The target is a protein-tyrosine-phosphatase from Nitrospinota, possibly one domain of a longer protein. Enzymes of this kind remove phosphate groups from tyrosines in other proteins.

Target sequence: MGPSKTIEICFVCLGNICRSPLAEGVFQHLVNSQKLQEKIIIDSAGTGNWHAGSPPDRRMESTARKKGVRLASIAQQFQPGDFRRYDLVIAMDRSNLQSLEYMCSPEVAEKKLKLFRSFDPQANGDLDVPDPYYGGQSGFEDVFEIVNRTCPQILEYIKTRF

The binder was an 80-residue minibinder built from helices.

Starting design: QEKKEFHEAINDFLEELIKGQFDELKKKQPKLYKKFVKEVKELDKRLDKAKTEKEIEKIKKEFNKLENKIVVAYYKYFAQ

Modelled complex:
Amino acid sequence: MGPSKTIEICFVCLGNICRSPLAEGVFQHLVNSQKLQEKIIIDSAGTGNWHAGSPPDRRMESTARKKGVRLASIAQQFQPGDFRRYDLVIAMDRSNLQSLEYMCSPEVAEKKLKLFRSFDPQANGDLDVPDPYYGGQSGFEDVFEIVNRTCPQILEYIKTRF
Amino acid sequence: QEKKEFHEAINDFLEELIKGQFDELKKKQPKLYKKFVKEVKELDKRLDKAKTEKEIEKIKKEFNKLENKIVVAYYKYFAQ
């Protein structure tokens, strides 16, 4: 970590009830375990707004809770102006990334936008965190495993870059 | 039950398309908007006819792709 600067990061998916709340929760858990919660501020948001105001999807919350991870987010829509606030905006899939790219300049995108699974050591060419909402079979467990193994790499990236 | 819940999800999204987040897309790109509404309704009709889990899973994947496509189009035309 660089000097005493607070770093703000936002995870972004479609609905902000499954994937990005989980990323927020897992990352918060990791940041807390390393006592970095005063230096790293974590939010999540969605590109869609039809779940705004909702807590995390009950199935995602249940999956996370069984692994000791608390999900406390309230769904919100990501706004173009949020790029001024966040140092890092991490899209959960390529469609989320494409939507976010329309909200900022190429220079801001290069500096601040990342694709979540670009940090996944086991991505194997698949850079999308799958959307479990419509009932993929073990979808919530699969999403948890992807997010859980990827978040440490994101933390190391933040420590090195900032 | 899964089929019924998925029908409800499609109808909820269609309602958002008609009078929710995507109202500006309707105003700015009416032909594209009408195409999206038609595509969502067509998936719903295919779901009515689907008889196997494999068919339903295919429709879910197509609907998820369509949702994302519509959201991307919204930002392409609204955020500019």
């Amino acid at each position: 970590m660089g000097p005493s600067k607070t770093i703000e990061i936002c995870f972004v998916c479609l609905g902000n009830i499954c994937r990005s709340p989980l990323a927020e929760g897992v990352f918060q858990h990791l940041v807390n375990s390393q006592k970095l919660q005063e230096k790293i501020i974590i939010d999540s948001a969605g590109t869609g707004n039809w779940h705004a105001g909702s807590p995390p999807d009950r199935r995602m919350e249940s999956t996370a809770r069984k692994k000791g991870v608390r999900l406390a987010s309230i769904a919100q829509q990501f706004q173009p102006g949020d790029f001024r606030r966040y140092d890092l905006v991490i899209a959960m899939d390529r469609s989320n990334l494409q939507s976010l790219e329309y909200m900022c300049s190429p220079e801001v995108a290069e500096k601040k936008l990342k694709l979540f699974r670009s940090f996944d050591p086991q991505a194997n060419g698949d850079l999308d965190v799958p959307d479990p909402y419509y009932g993929g079979q073990s979808g919530f467990e699969d999403v948890f495993e992807i997010v859980n193994r990827t978040c440490p790499q994101i933390l190391e990236y933040i420590k090195t870059r900032f | 039950q899964e089929k019924k819940e998925f029908h409800e999800a499609i109808n909820d999204f269609l309602e958002e398309l008609i009078k929710g987040q995507f109202d500006e897309l309707k105003k700015k790109q009416p032909k594209l908007y009408k195409k999206f509404v038609k595509e969502v309704k067509e998936l719903d009709k295919r779901l009515d006819k689907a008889k196997t889990e494999k068919e339903i899973e295919k429709i879910k994947k197509e609907f998820n792709k369509l949702e994302n496509k519509i959201v991307v189009a919204y930002y392409k035309y609204f955020a500019q």

In the starting design, helices 1, 2 and 4 lay against the target and helix 3 made no listed contact. F6, on helix 1, packed on the target's Y134, while F13, E16 and helix 2's F22 packed on its W50. Q21 hydrogen-bonded to the backbone of T47 and N49. Helix 4 ran from K60 and F63, at Y134, past V71, in a pocket of L14, T47 and W50, to Y75 and K76, near Y102.

Structures and outcomes alike were computed, with each predicted complex judged at its interface; nothing was measured, and whether any design really binds is unknown. Each design altered the working design, meaning the best predicted so far.

## Design 1: E16R/N68L

In the working design, E16 on helix 1 packed on the target's W50, and N68 on helix 4 packed on its S95. This design reversed the charge at 16 and put a greasy side chain at 68. Modeling suggested that, upon E16R/N68L, the binder lost much of its affinity for the target. The working design stayed as it was. The model found no dependable placement for the variant, so its contacts cannot explain the drop, nor can the two mutations be told apart.

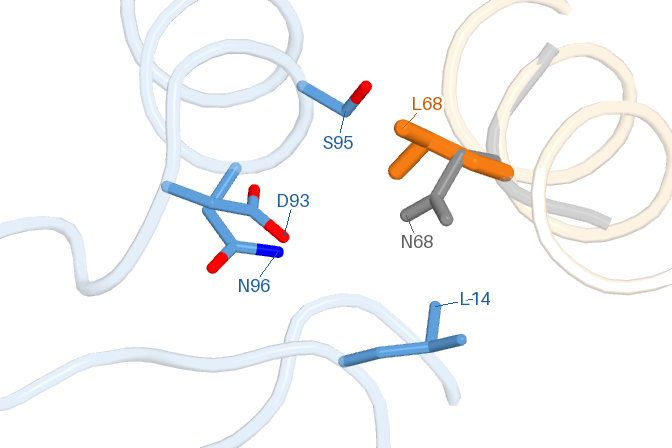
N68L near the target's L14, D93, S95 and N96, with the old side chain in gray, the new one in orange, the target's residues in blue, and the variant laid onto the earlier design's pose. Throughout, dashed lines are the polar contacts of just the one model drawn; only those that persist from model to model count as bonds in the text.

## Design 2: E67L/Y75V

Both positions are on helix 4. E67 hydrogen-bonded to the target's Y134 and packed on it; Y75 packed on T47, S99, Y102 and M103 and hydrogen-bonded to Q77 and the backbone of T47. In silico, the E67L/Y75V variant's affinity declined relative to the working design, which was kept. L67 packed on L14, W50 and Y134, but V75 kept only S99 and M103. Valine is smaller than tyrosine and has no hydroxyl, which probably contributed, though the pair hides each mutation's share.

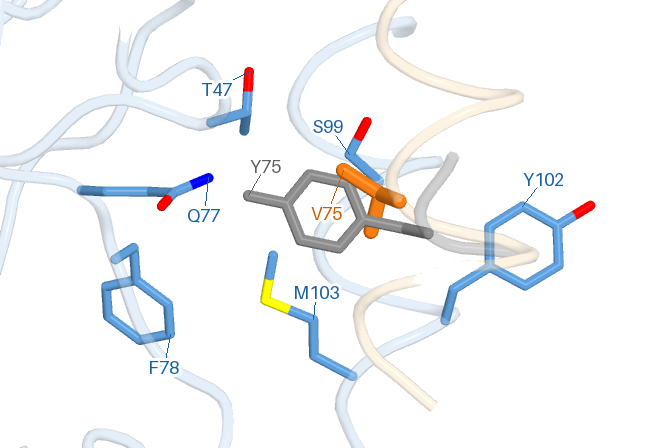
Y75V near the target's T47, Q77, F78, S99, Y102 and M103.

## Design 3: E67L/V72Q

E67L returned, now with a change at V72, a helix 4 residue that packed on the target's S95, Q98 and Y102. E67L/V72Q is worth a look, because it was predicted to impair binding severely; the working design did not change. Q72 did find polar partners, hydrogen-bonding to Q98 and the backbone of S95, and L67 packed on L14, W50 and Y134. N64, however, lost its hydrogen bond to the target's D131. A plausible reading is that a polar side chain fits poorly where valine had been packing, but E67L clouds it.

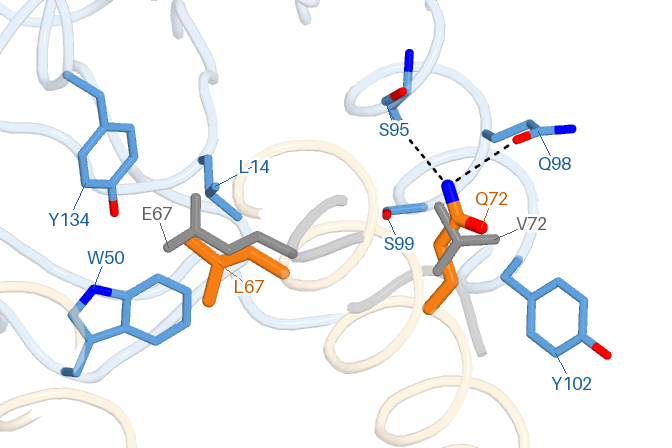
V72Q and E67L near the target's L14, W50, S95, Q98, S99, Y102 and Y134.

## Design 4: N64Q

N64, on helix 4, hydrogen-bonded to the side chain of the target's D131. The mutation kept the amide and lengthened the side chain by one carbon. Basically, N64Q was predicted to push binding upward, and it was carried forward into the working design. Q64 hydrogen-bonded to the backbone of D131 and also packed on Y134, while E67 gave up its own packing there. The longer reach probably let one side chain serve both target residues.

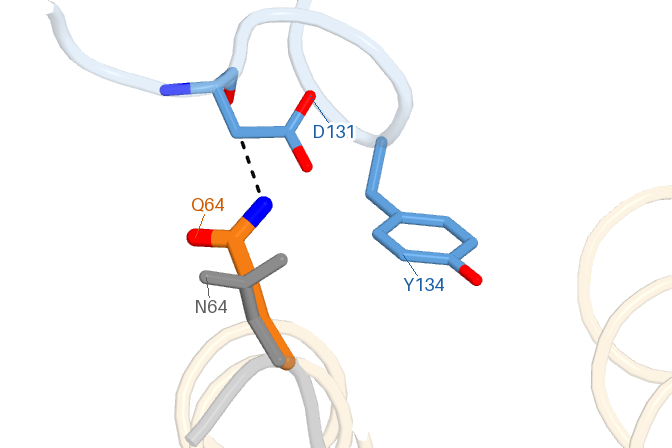
N64Q near the target's D131 and Y134.

## Design 5: Q64M/Y75D

This design changed the new Q64, which was touching the target's D131 and Y134, along with Y75, still settled among T47, Q77, S99, Y102 and M103. Taken together, Q64M/Y75D appeared in the model to disfavor binding strongly, and the working design stood. No trustworthy pose emerged, so there are no new contacts to read. Aspartate is small and charged where a large aromatic ring had been packing, a likely problem, but Q64M may have added to it.

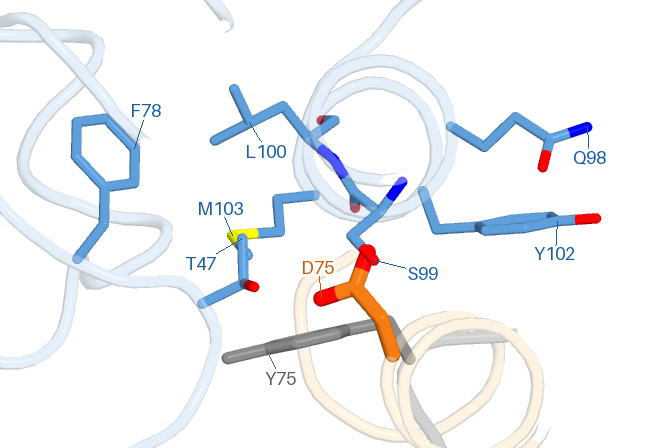
Y75D near the target's T47, F78, Q98, S99, L100, Y102 and M103, with the variant laid onto the earlier design's pose.

## Design 6: E16D/N68F

The positions from the first design came up again: E16, against the target's W50, and N68, against its S95. This time 16 kept its negative charge and 68 received a large aromatic. With E16D/N68F in place, the complex was predicted to form far less readily, and the working design was retained. Again the model could not place the binder with any confidence. Phenylalanine is much bulkier than asparagine and may not fit beside S95, but the contacts neither show this nor separate the two mutations.

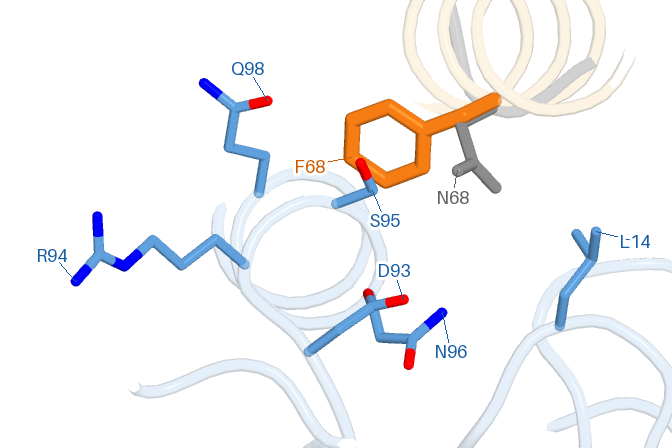
N68F near the target's L14, D93, R94, S95, N96 and Q98, with the variant laid onto the earlier design's pose.

## Design 7: K60G/F63L

K60 and F63, one helical turn apart on helix 4, both packed on the target's Y134, and K60 also hydrogen-bonded to its backbone. Modeling suggested that, upon K60G/F63L, the binder gained affinity for the target. Both mutations joined the working design. G60 was left with only a trace of contact, while L63 still packed on Y134. Elsewhere, E16 gained a hydrogen bond to N49 and Q64 one to the side chain of D131. Less bulk around Y134 may have let the binder settle better, though neither mutation can be credited alone.

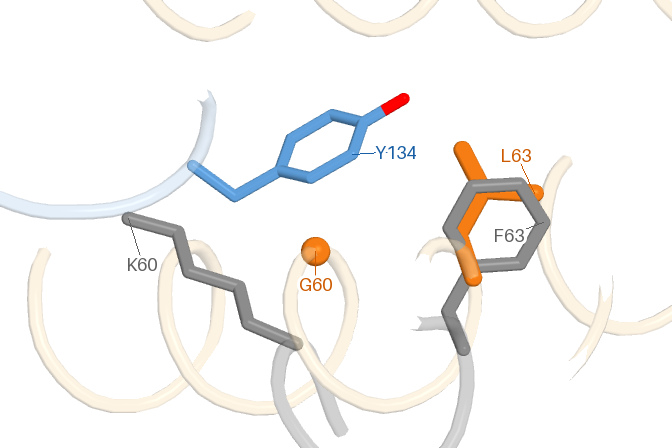
K60G and F63L near the target's Y134.

## Design 8: F13I/E16N

Both positions are on helix 1. F13 packed on the target's W50; E16 packed on W50 and N49 and hydrogen-bonded to N49. In silico, the F13I/E16N variant's affinity declined relative to the working design, which carried on unaltered. I13 made no steady contact, and N16 kept W50 but lost N49. Isoleucine cannot stack on tryptophan as an aromatic ring can, a probable part of the loss, with E16N's share unknown.

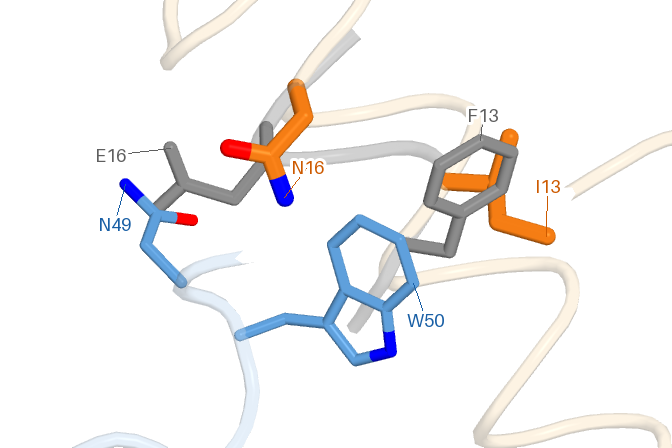
E16N and F13I near the target's N49 and W50.

## Design 9: D12P

D12, on helix 1, packed on the target's W50. D12P is worth a look, because it was predicted to impair binding; it was not carried forward. P12 still packed on W50, yet F22 and E67 lost their packing on that residue, and Q64 lost its hydrogen bond to the side chain of D131. Proline cannot supply the backbone hydrogen bond a helix normally uses, so a disturbed helix 1 is the likely cause.

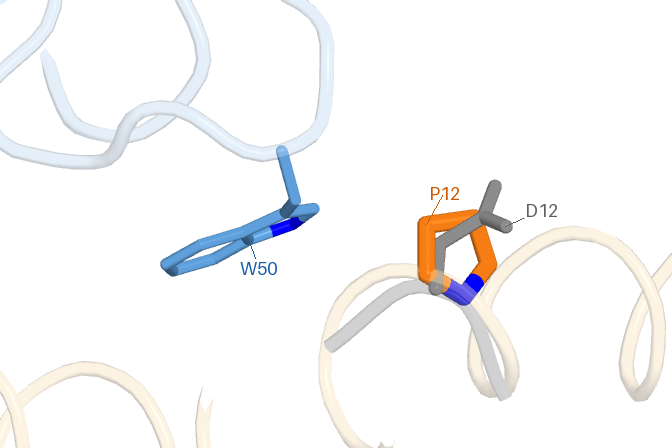
D12P near the target's W50.

## Design 10: F13H/Y75M

F13 packed on the target's W50, and Y75 kept its packing and hydrogen bonds around T47, Q77, S99, Y102 and M103. Basically, F13H/Y75M was predicted to push binding sharply downward, leaving the working design in place. H13 held on to W50 and even hydrogen-bonded to it, but M75 kept only M103. E16 and Q21 also lost their hydrogen bonds to N49. Methionine lacks tyrosine's ring and hydroxyl, which may explain much of the drop, although F13H came with it.

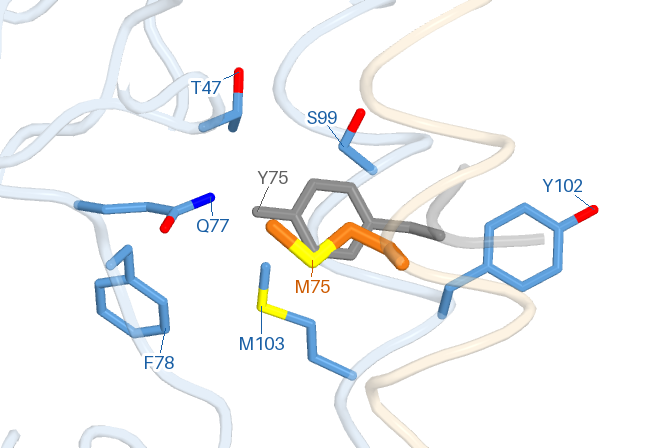
Y75M near the target's T47, Q77, F78, S99, Y102 and M103.

## Design 11: E16D/K61M

E16 packed on the target's N49 and W50 and hydrogen-bonded to N49; K61, on helix 4, only grazed Y134. Taken together, E16D/K61M appeared in the model to disfavor binding, and the working design was kept. D16 had no steady contact, F22 lost W50, and M61 grazed Y134 much as the lysine had. Aspartate is one carbon shorter than glutamate and probably fell short of N49, though K61M cannot be ruled out as a contributor.

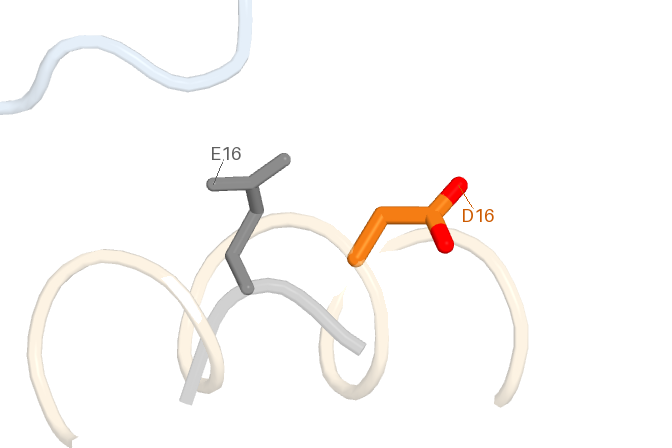
E16D, with the old binder laid onto the new pose and no target residue close enough to be drawn.

## Design 12: E67Q

E67 now packed on the target's W50 and hydrogen-bonded to Y134. With E67Q, the complex was predicted to form about as readily as before, so the mutation was not carried forward. Q67 still packed on W50 but lost the bond to Y134. Glutamine is similar in size and still polar, which suggests that the negative charge was not essential here.

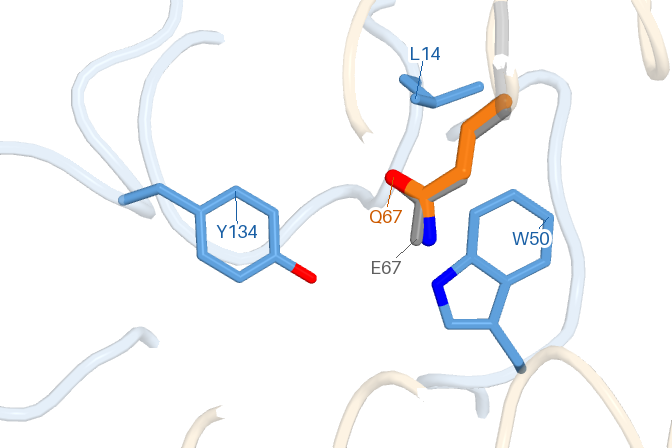
E67Q near the target's L14, W50 and Y134.

## Design 13: K41Q/Y75K

K41, on helix 3, had no steady contact with the target, whereas Y75 was still packed and hydrogen-bonded in its pocket. Modeling suggested that, upon K41Q/Y75K, the binder lost much of its affinity for the target, and the working design remained. The pose was too uncertain to read contacts from. Lysine is charged and has no aromatic ring, so it probably replaced Y75 poorly, but the pair leaves this unproven.

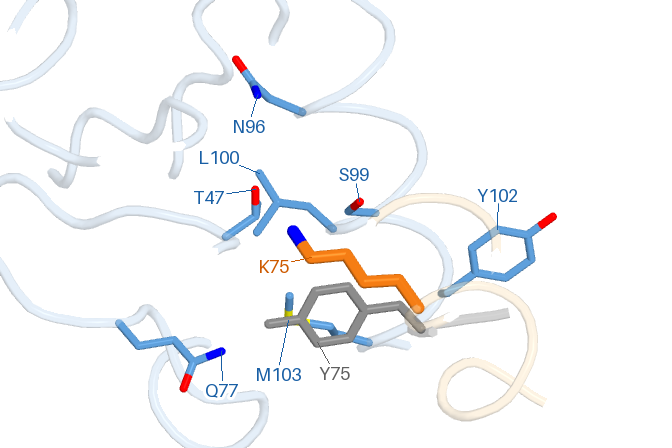
Y75K near the target's T47, Q77, N96, S99, L100, Y102 and M103, with the variant laid onto the earlier design's pose.

## Design 14: E67L

Here E67L stood alone, replacing a glutamate that packed on the target's W50 and hydrogen-bonded to Y134. In silico, the variant's affinity declined relative to the working design, which did not change. L67 made only faint contact with L14, W50 and Y134, and F22 lost W50, although Q21 gained packing on N49. Since glutamine had been tolerated, the loss of polarity is a likelier cause than the loss of charge.

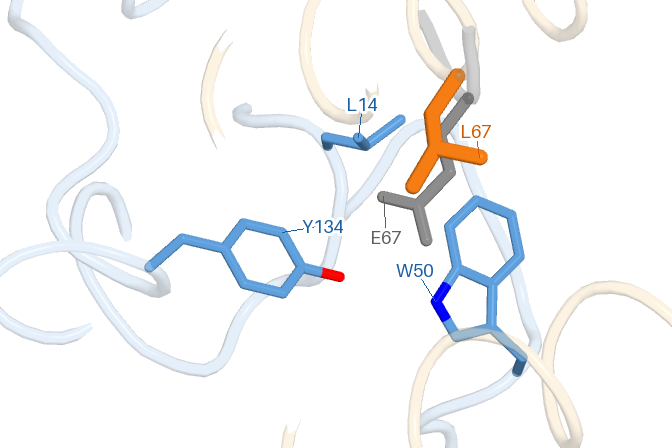
E67L near the target's L14, W50 and Y134.

## Design 15: A9S/F78A

A9, on helix 1, lay at the edge of the target's Y133 and Y134; the binder's F78, near the end of helix 4, had no steady contact. A9S/F78A is worth a look, because it was predicted to improve binding, and both mutations entered the working design. S9 hydrogen-bonded to H51 and packed on Y133. Nearby, E5 formed a salt bridge with R58, and F6 added packing on Y133. Serine's hydroxyl offers a simple reason, but A78 still touched nothing, and its share is unknown.

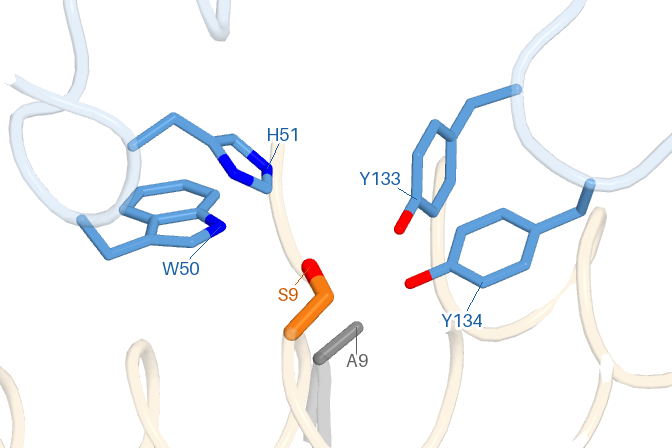
A9S near the target's W50, H51, Y133 and Y134.

## Design 16: E5S/K76E

E5, on helix 1, held its salt bridge with the target's R58, and K76, on helix 4, packed on Y102. Basically, E5S/K76E was predicted to push binding downward, so the working design was left alone. S5 had no steady contact, while E76 kept its packing on Y102 and added a hydrogen bond to it. Losing the charge that paired with R58 is the likelier culprit, though the mutations were not separated.

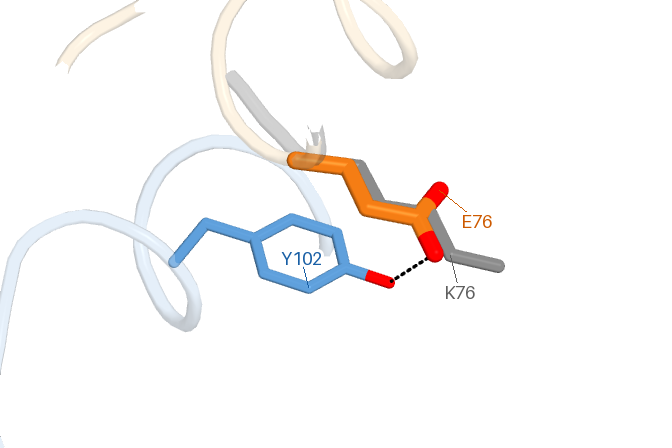
K76E near the target's Y102.

## Design 17: E16P

E16 hydrogen-bonded to the target's N49 and packed on it. Taken on its own, E16P appeared in the model to disfavor binding strongly, and it was not carried forward. P16 packed on W50 but lost N49. Along helix 1, F6 lost Y133, D12 lost W50, and S9 exchanged its bond to H51 for one to Y133. As with D12P, proline probably disturbed the helix.

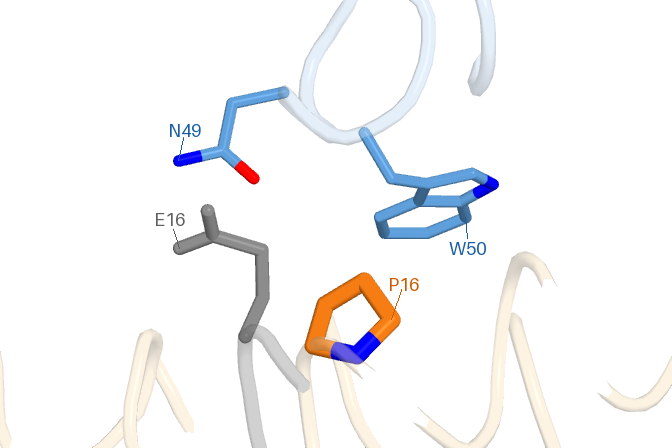
E16P near the target's N49 and W50.

## What this target wants from a binder

The best design overall was the working design as it stood after A9S/F78A. It carried N64Q, K60G, F63L, A9S and F78A, and was predicted to bind far better than the start.

Final design: QEKKEFHESINDFLEELIKGQFDELKKKQPKLYKKFVKEVKELDKRLDKAKTEKEIEKIGKELQKLENKIVVAYYKYAAQ

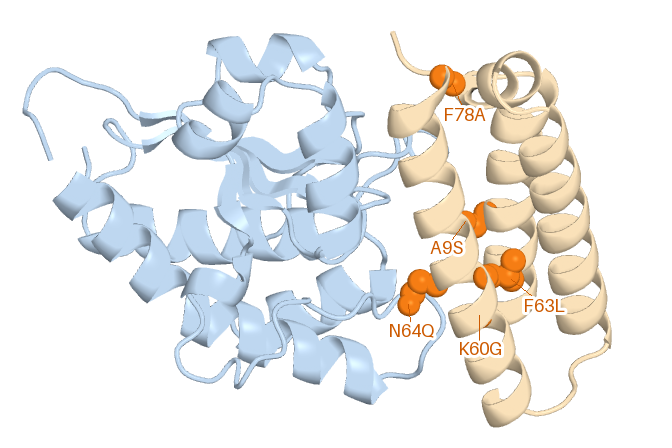
The whole final complex, with the target in pale blue, the binder in pale orange, and the side chains that differ from the start as orange spheres.

The predictions favor an aromatic anchor at 75, set among the target's T47, Q77, S99, Y102 and M103. Valine, aspartate, methionine and lysine all lost there, though always beside another mutation. Nearby, V71 and V72 supply small greasy contacts; V71 was never varied, and glutamine at 72 fared badly only alongside E67L.

Around the target's W50, the predictions favor phenylalanine at 13 and glutamate at 16, where it can also reach N49. Every replacement at either position lost, but only E16P was tested alone. Position 67 favors a polar side chain: glutamate and glutamine were equivalent, and leucine was worse.

At the target's D131 and Y134, glutamine at 64 was favored on its own merits, and glycine at 60 with leucine at 63 as a pair. On helix 1, serine at 9 and glutamate at 5 suit H51 and R58, with some doubt because both were tested in pairs.

The predictions advise against proline within helix 1, and offer no support for leucine or phenylalanine at 68, although both were tried only alongside changes at E16.